# Designing an antibody Fv against an Acinetobacter I42 family protease inhibitor

The target, a protease inhibitor I42 family protein from an unclassified Acinetobacter: MTKKVILSLMSSVMILTGCQTSLLGQKKPQADFVYTNQQKCENPVQLKVGQTFRFNAAENVTTGYYWALTSFDDTLLKVEQSYVSDYAKPNMVGVGGTKSFIFTALKSGQTAIELHHGRGGSRYDSVSWQCKIQISDAIQ

The starting Fv, numbered sequentially along each chain (H: heavy, L: light; target residues take no prefix): VH: QVQLVQSGAEVKKTGSSVKVSCKASGYDFDSYNIHWVRQAPGQALEWMGHFWPDFDGPKYNDKFKGRVTLTVDRSMSTAYMELSSLRSEDTAMYYCKTGGIDFDYWGQGTMVTVSS VL: DIVMTQSPDSLAVSLGERATINCKSSQSSSSSQGVEIIITWYQQKPGQPPKLLIYWTDIRESGVPDRFSGSGSGTDFTLTISSLQAEDVAVYYCQNVNTSRYTFGQGTKVEIK

Modelled complex:
Amino acid sequence: MTKKVILSLMSSVMILTGCQTSLLGQKKPQADFVYTNQQKCENPVQLKVGQTFRFNAAENVTTGYYWALTSFDDTLLKVEQSYVSDYAKPNMVGVGGTKSFIFTALKSGQTAIELHHGRGGSRYDSVSWQCKIQISDAIQ
Amino acid sequence: QVQLVQSGAEVKKTGSSVKVSCKASGYDFDSYNIHWVRQAPGQALEWMGHFWPDFDGPKYNDKFKGRVTLTVDRSMSTAYMELSSLRSEDTAMYYCKTGGIDFDYWGQGTMVTVSS
Amino acid sequence: DIVMTQSPDSLAVSLGERATINCKSSQSSSSSQGVEIIITWYQQKPGQPPKLLIYWTDIRESGVPDRFSGSGSGTDFTLTISSLQAEDVAVYYCQNVNTSRYTFGQGTKVEIK
């Protein structure tokens, strides 16, 4: 399946003005690789320093289940986490949402990430998601 | 049944090298990395490094900078740890183990004794 | 980067009494924001490789008696043996497993008495 490219190349025709303005006041979108827990990783995902890799998955902590980052190399990757509630589903008790892990490549090298979905105290139904990542030098 | 079988004990002289093998069976060798951990007599466990079998580029504990080399032979499902420029302080039990938070299998250990 | 410090270095506990082993990390998270430290507890008897007791901080491995429990978060983690048995005489290690360091604590020797 084709990966979503978040960075629209700034519409090549209008770029000169937009790029200069962005340097002064706005962050330009960066190229992202985006996966869900239902998509297999390309193994490896090819990143350049400064590029981002995003993992999105359904999470409903009221069930006791959550996603955890159980392995990564923090010298090569920076990670940020976020959660967006599904409160737009008013008929559900214990509303869920989407958990995101956003990785930023810091240095060239090779690593893997490992994410697990399970519940505290007993992870009987836990599942894992793994992805190997190759990071190359680049200036964005 | 997952099993890691290591090569036999070694007696080495200071300044030489040792290469320990770790043959894996009972699982998909490419699905987990292999870690190497050592333990000097009466001392704590010490992580040395790991290697993903299908992924080029092992990772090392900086303490062993330039002296340890991790390799794999995927066709034989075997991992190797080579430690060079041996010192008496390298006398230890050397273990291989599988990676993964809930996938924890250890080899039986390989005693390496280094004497002058 | 992350140092795991166990206390005490050794302890003697009467049969049937509680043994408590502490493990403290030098950091509450990796260099990445919001990633909690996750630890594993091992039991090691003489002449044997370490045996997994507790993974993901608080989950007992299959076949581990329910007298063993793990707890903690942030920088402070605990292994508890609720009622010490003779076969529990061993050295216990904590290990950080979700950073690039895979650092072990120095071990805690548990003895009867």

All structures and binding outcomes here are computed predictions, and none comes from an experiment.

1. H:G57L, in CDR-H2, has the predicted advantage over the starting design. The glycine offers a backbone hydrogen bond to Q110, whereas leucine lies against Q110, T111 and A112. The pose shifts: H:F55 leaves Q110 and gains A112, Q130 and C131, while H:D54 loses its salt bridge to K132. The added nonpolar contact plausibly outweighs the lost polar bonds. This design becomes the template, the best so far, on which further substitutions are made.

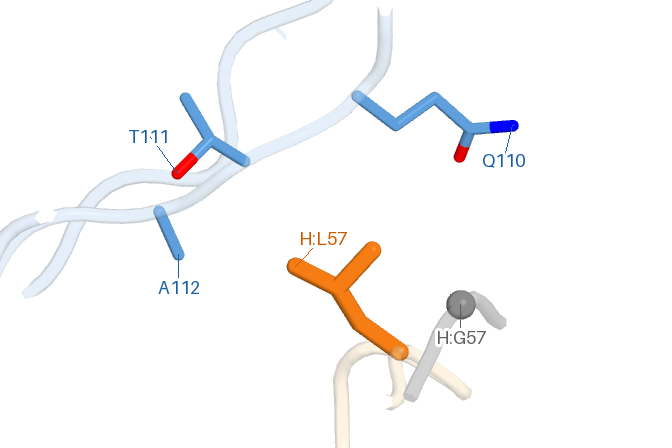
H:G57L beside Q110, T111 and A112, with the old binder laid onto the new pose; the old residue is gray, the new one orange and the target blue. These views use one predicted model apiece and draw its polar contacts as dashes; some don't hold up in repeat predictions, and the text doesn't count them.

2. H:L57F underperforms the template by a wide margin in the prediction. Phenylalanine still touches Q110 and T111 but misses A112, and H:K59 comes away from D73. The site seems to suit a branched aliphatic side chain better than a rigid ring, so leucine stays.

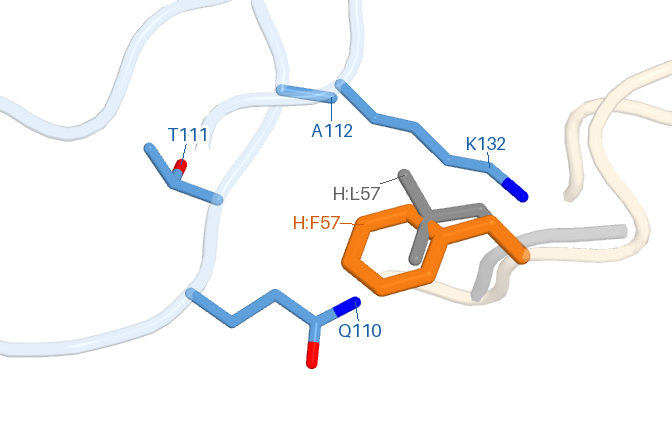
H:L57F with Q110, T111, A112 and K132, the old binder overlaid on the new pose.

3. With H:F55Y, in CDR-H2, predicted binding drops sharply. The phenylalanine rests against A112, Q130, C131 and K132, and its backbone hydrogen-bonds to K132. The tyrosine design cannot be placed reliably on the target, so there are no new contacts to explain the drop. The template is unchanged.

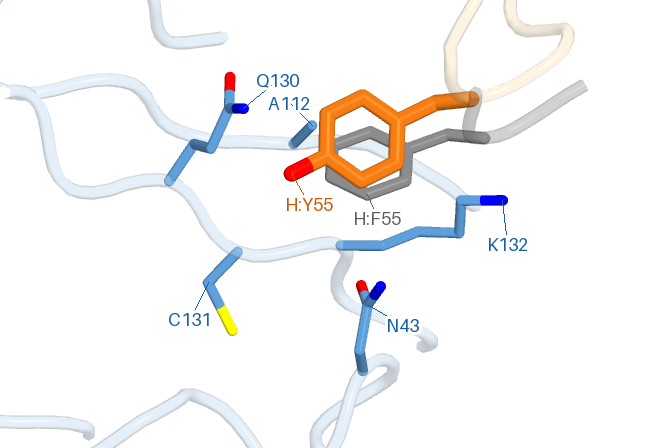
H:F55Y with N43, A112 and Q130 to K132.

4. L:Y55F, in the framework, is predicted to be about as tight as the template. Removing the hydroxyl costs a hydrogen bond to the G121 backbone and leaves no stable contact here, while H:W52 gains Q130. That bond appears to be worth little. Tyrosine is retained.

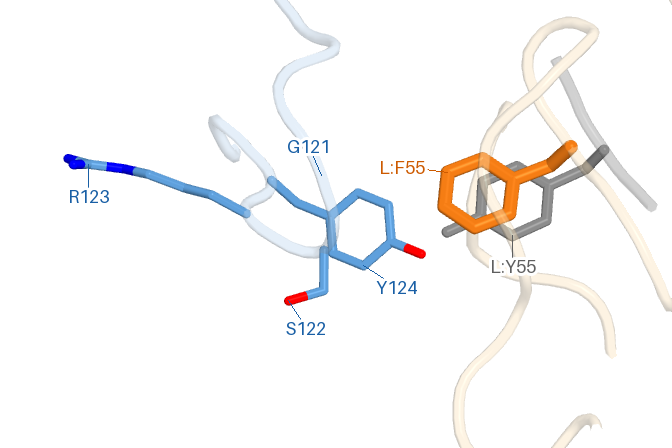
L:Y55F near G121, S122, R123 and Y124.

5. For L:N98I, in CDR-L3, the computed advantage goes to the template. Asparagine only grazes L69, T70 and F72, while isoleucine presses against F72. Elsewhere L:S100 gains a hydrogen bond to D73, but L:W56 loses Y66. A new hydrophobic contact may not pay if it unsettles other loops, and the substitution is dropped.

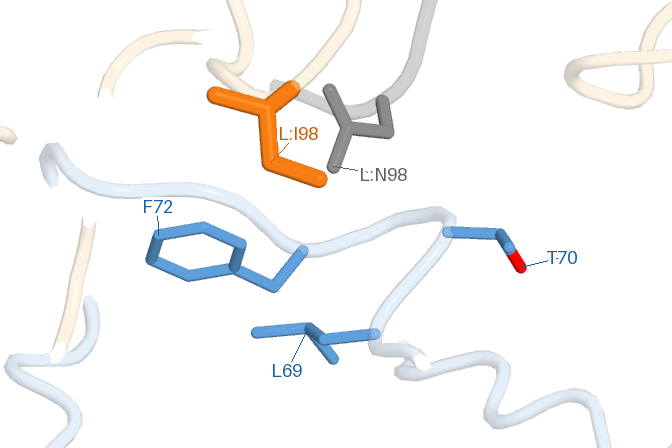
L:N98I with L69, T70 and F72.

6. L:S31R, in CDR-L1, is predicted to outperform the template. Arginine keeps the serine's contact with D74 and its hydrogen bonds to the D74 and V79 backbones, and also reaches K78 and L106. H:D102 gains a hydrogen bond to H116. No salt bridge appears, so the benefit may come from the long side chain covering more surface. This design is the new template.

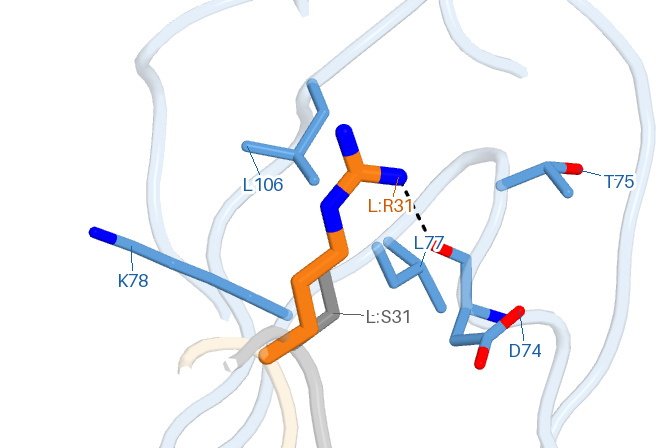
L:S31R among D74, T75, L77, K78 and L106.

7. Given L:T99Q, in CDR-L3, modelled binding falls. Both residues merely brush F72. Neighboring L:N98 gains contacts with L69 and T70, and L:V35 reaches L69, but H:H50 loses its hydrogen bond to S71, and H:I101 and H:D102 both release H116. The cost therefore looks indirect, and the template stands.

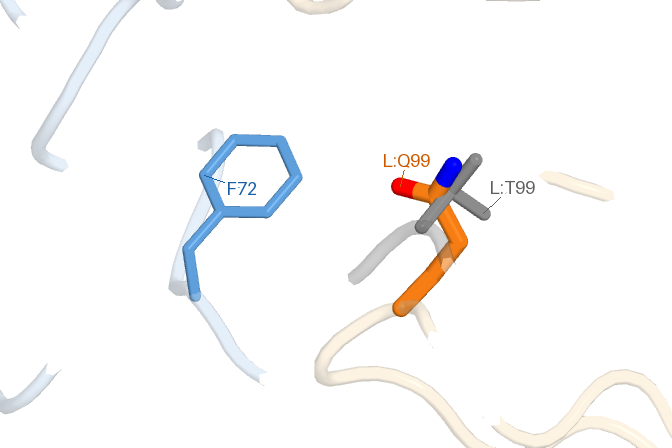
L:T99Q beside F72.

8. L:T99G is expected to bind more tightly than the template. Where threonine scarcely meets F72, glycine makes backbone-to-backbone hydrogen bonds with L69 and F72. Having no side chain probably lets the loop bend and approach closely. H:N33 and H:W52 gain hydrogen bonds to E114, and H:K59 to S71, although H:I101 leaves T70 and H:D102 loses H116 and S126. The glycine joins the template.

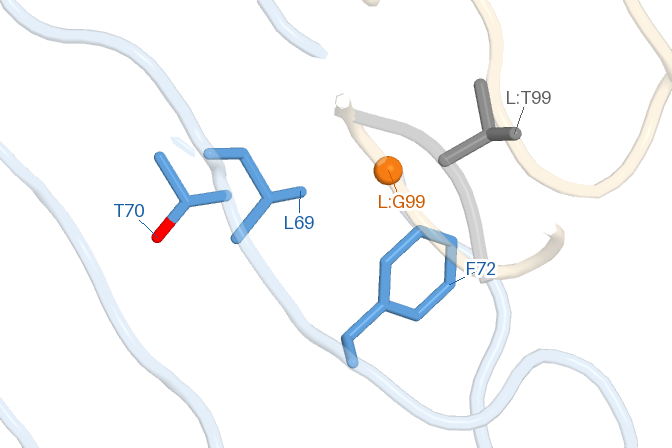
L:T99G with L69, T70 and F72.

9. Between L:G99S and the template, the prediction favors the template. Serine only skims L69 to F72, losing the glycine's backbone bonds, and H:N33 and H:W52 let go of E114. Gains at G118, G121 and S126 do not compensate. Alongside threonine and glutamine, this suggests that even a small side chain hinders the backbone pairing. Glycine stays.

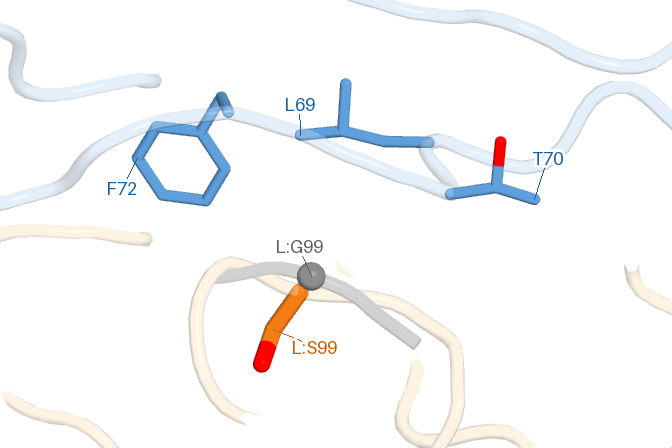
L:G99S with L69, T70 and F72.

10. H:I101F, in CDR-H3, roughly matches the template in the prediction. Isoleucine touches H116 and G121, whereas phenylalanine touches T70. L:S32 loses F72, L:E36 loses its bond to Q81, and H:K65 comes near the like-charged K107. The ring seems to trade one patch for another without net benefit, so isoleucine is kept.

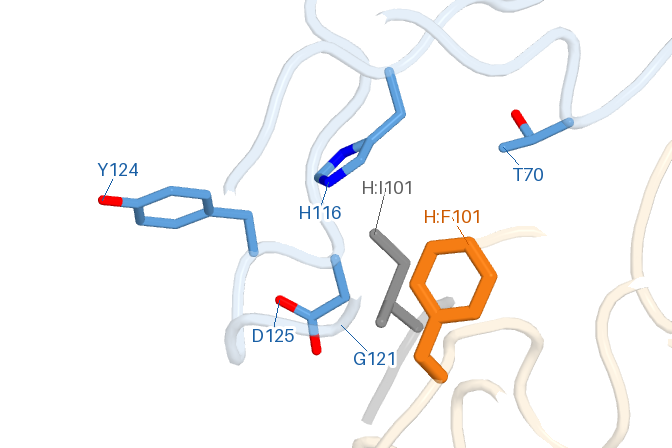
H:I101F with T70, H116, G121, Y124 and D125.

11. With L:S100G, in CDR-L3, computed binding drops steeply. Serine nestles against F72 and D74, hydrogen-bonding to both backbones and to the D74 side chain. Glycine makes only faint contact with L69 to F72, and the heavy chain loses the bonds from H:W52 to E114 and H:K59 to S71. The small hydroxyl side chain probably anchors this loop, and it remains in the template.

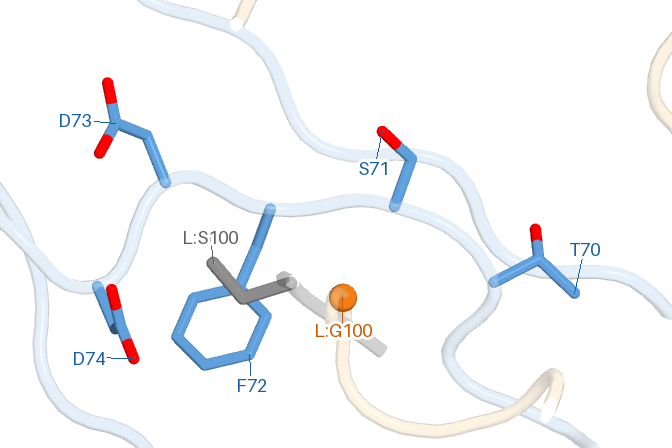
L:S100G with T70 to D74.

12. L:Y55H is predicted to be hard to distinguish from the template. By now this framework tyrosine only grazes G121, and histidine makes no lasting contact, though L:R101 gains contact with D74. As with phenylalanine, the result suggests that the position contributes little. The template is kept.

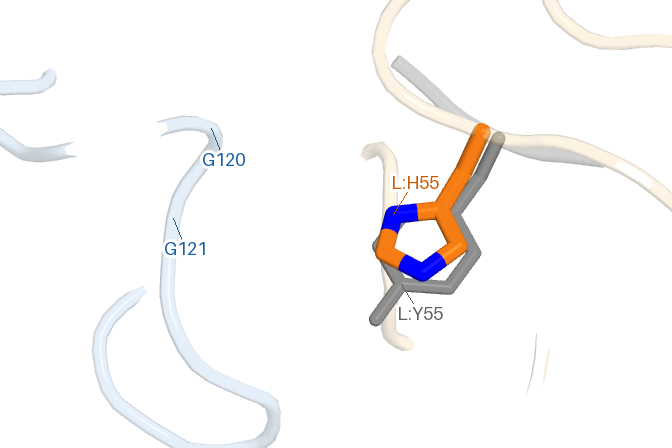
L:Y55H near G120 and G121.

13. H:F103S, in CDR-H3, gives a predicted tie with the template. Both residues are only just within reach of R123, which may be why removing the ring matters so little. L:E36 gains a salt bridge to K99, while H:F55 loses its backbone bond to K132 and H:I101 loses H116 and G121. The substitution is not adopted.

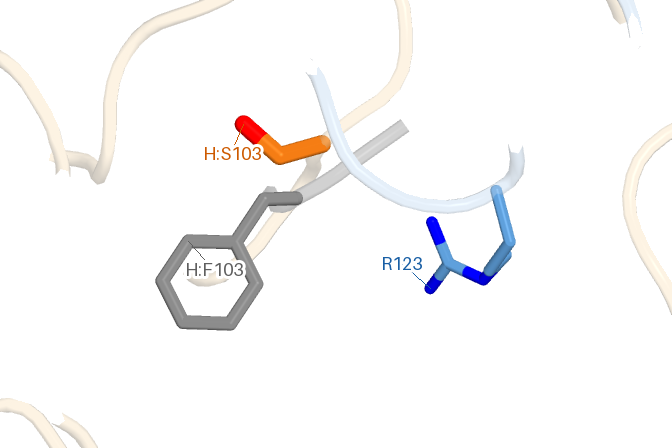
H:F103S beside R123.

14. H:F55Y, now made on the template carrying L:S31R and L:T99G, about matches it in the prediction. Tyrosine keeps the ring contacts with A112, Q130, C131 and K132 and adds contact and a hydrogen bond with N43, but lacks the backbone bond to K132. L:E36 gains a salt bridge to K99. The contrast with design 3 may reflect a firmer light-chain hold, or uncertainty in the earlier prediction. Phenylalanine stays.

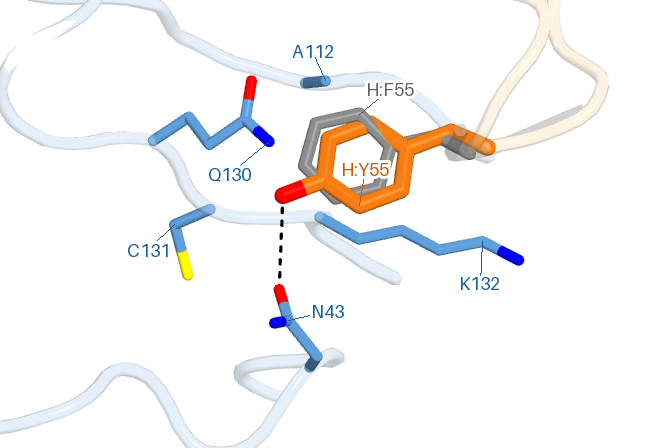
H:F55Y with N43, A112, Q130, C131 and K132.

15. Given L:G34N, in CDR-L1, predicted binding stays about level. Asparagine preserves the glycine's backbone hydrogen bond to Q81, leans against that residue and adds a bond to its backbone, while L:S32 loses F72. The gain and loss may cancel, and the template keeps glycine.

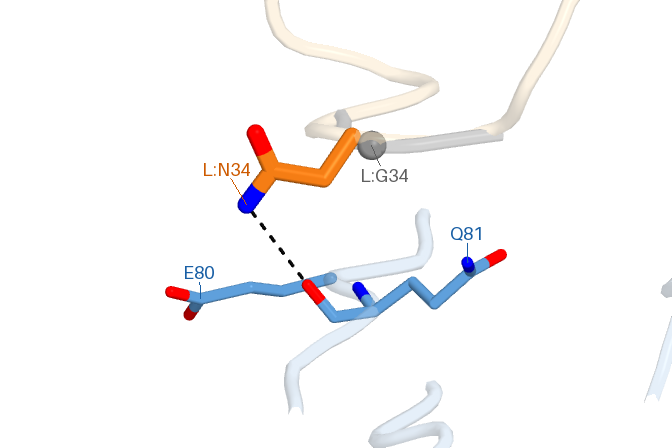
L:G34N with E80 and Q81.

16. L:W56L, in CDR-L2, is expected to bind far more loosely than the template. Tryptophan hydrogen-bonds to Y66 and spreads across Y66, A68, H116, G120 and G121. Leucine reaches only Y66, through side-chain contact and a backbone hydrogen bond. H:N33 and H:W52 also lose their bonds to E114, and H:L57 loses K132. This wide patch appears to need the broad indole ring, so tryptophan is retained.

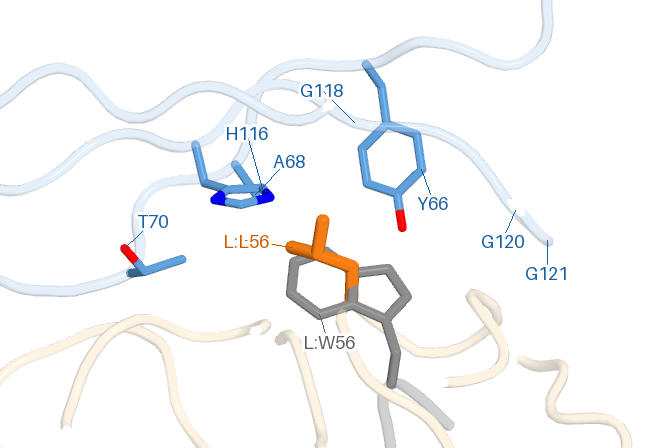
L:W56L with Y66, A68, T70, H116, G118, G120 and G121.

The best design overall is design 8, which carries H:G57L, L:S31R and L:T99G. It is predicted to bind far better than the starting Fv, and its interface is modelled with confidence.

Its sequence: VH: QVQLVQSGAEVKKTGSSVKVSCKASGYDFDSYNIHWVRQAPGQALEWMGHFWPDFDLPKYNDKFKGRVTLTVDRSMSTAYMELSSLRSEDTAMYYCKTGGIDFDYWGQGTMVTVSS VL: DIVMTQSPDSLAVSLGERATINCKSSQSSSRSQGVEIIITWYQQKPGQPPKLLIYWTDIRESGVPDRFSGSGSGTDFTLTISSLQAEDVAVYYCQNVNGSRYTFGQGTKVEIK

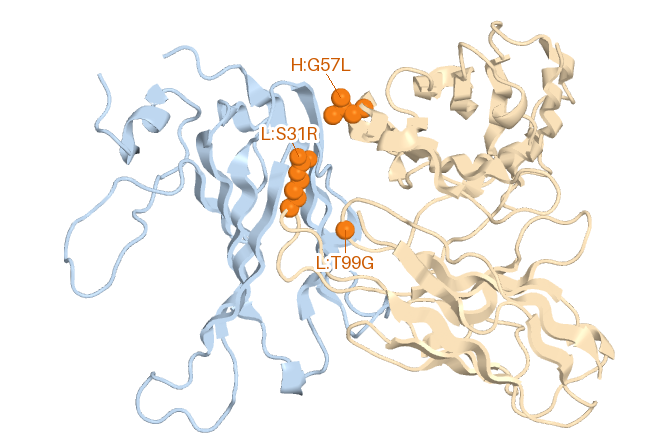
The final complex, with the target pale blue, the binder pale orange and the side chains that differ from the start shown as orange spheres.

Against this target, the predictions favor a CDR-L3 that fits closely along L69 to D74: a polar asparagine at L:98, glycine at L:99 for backbone pairing, and serine at L:100 to hydrogen-bond with F72 and D74. They favor a long arginine at L:31, reaching K78 and L106, and a broad tryptophan at L:56, covering the patch around Y66 and H116. On the heavy chain, they favor leucine at H:57 against Q110 and T111, and phenylalanine at H:55 against A112 and Q130 to K132. The best model also has H:N33 and H:W52 bonded to E114, though neither position was varied.

The substitutions to avoid, by these predictions, are phenylalanine at H:57, isoleucine at L:98, a side chain at L:99, glycine at L:100 and leucine at L:56. Tyrosine at H:55 is at best neutral, and the replacements tried at L:34, L:55, H:101 and H:103 make little predicted difference.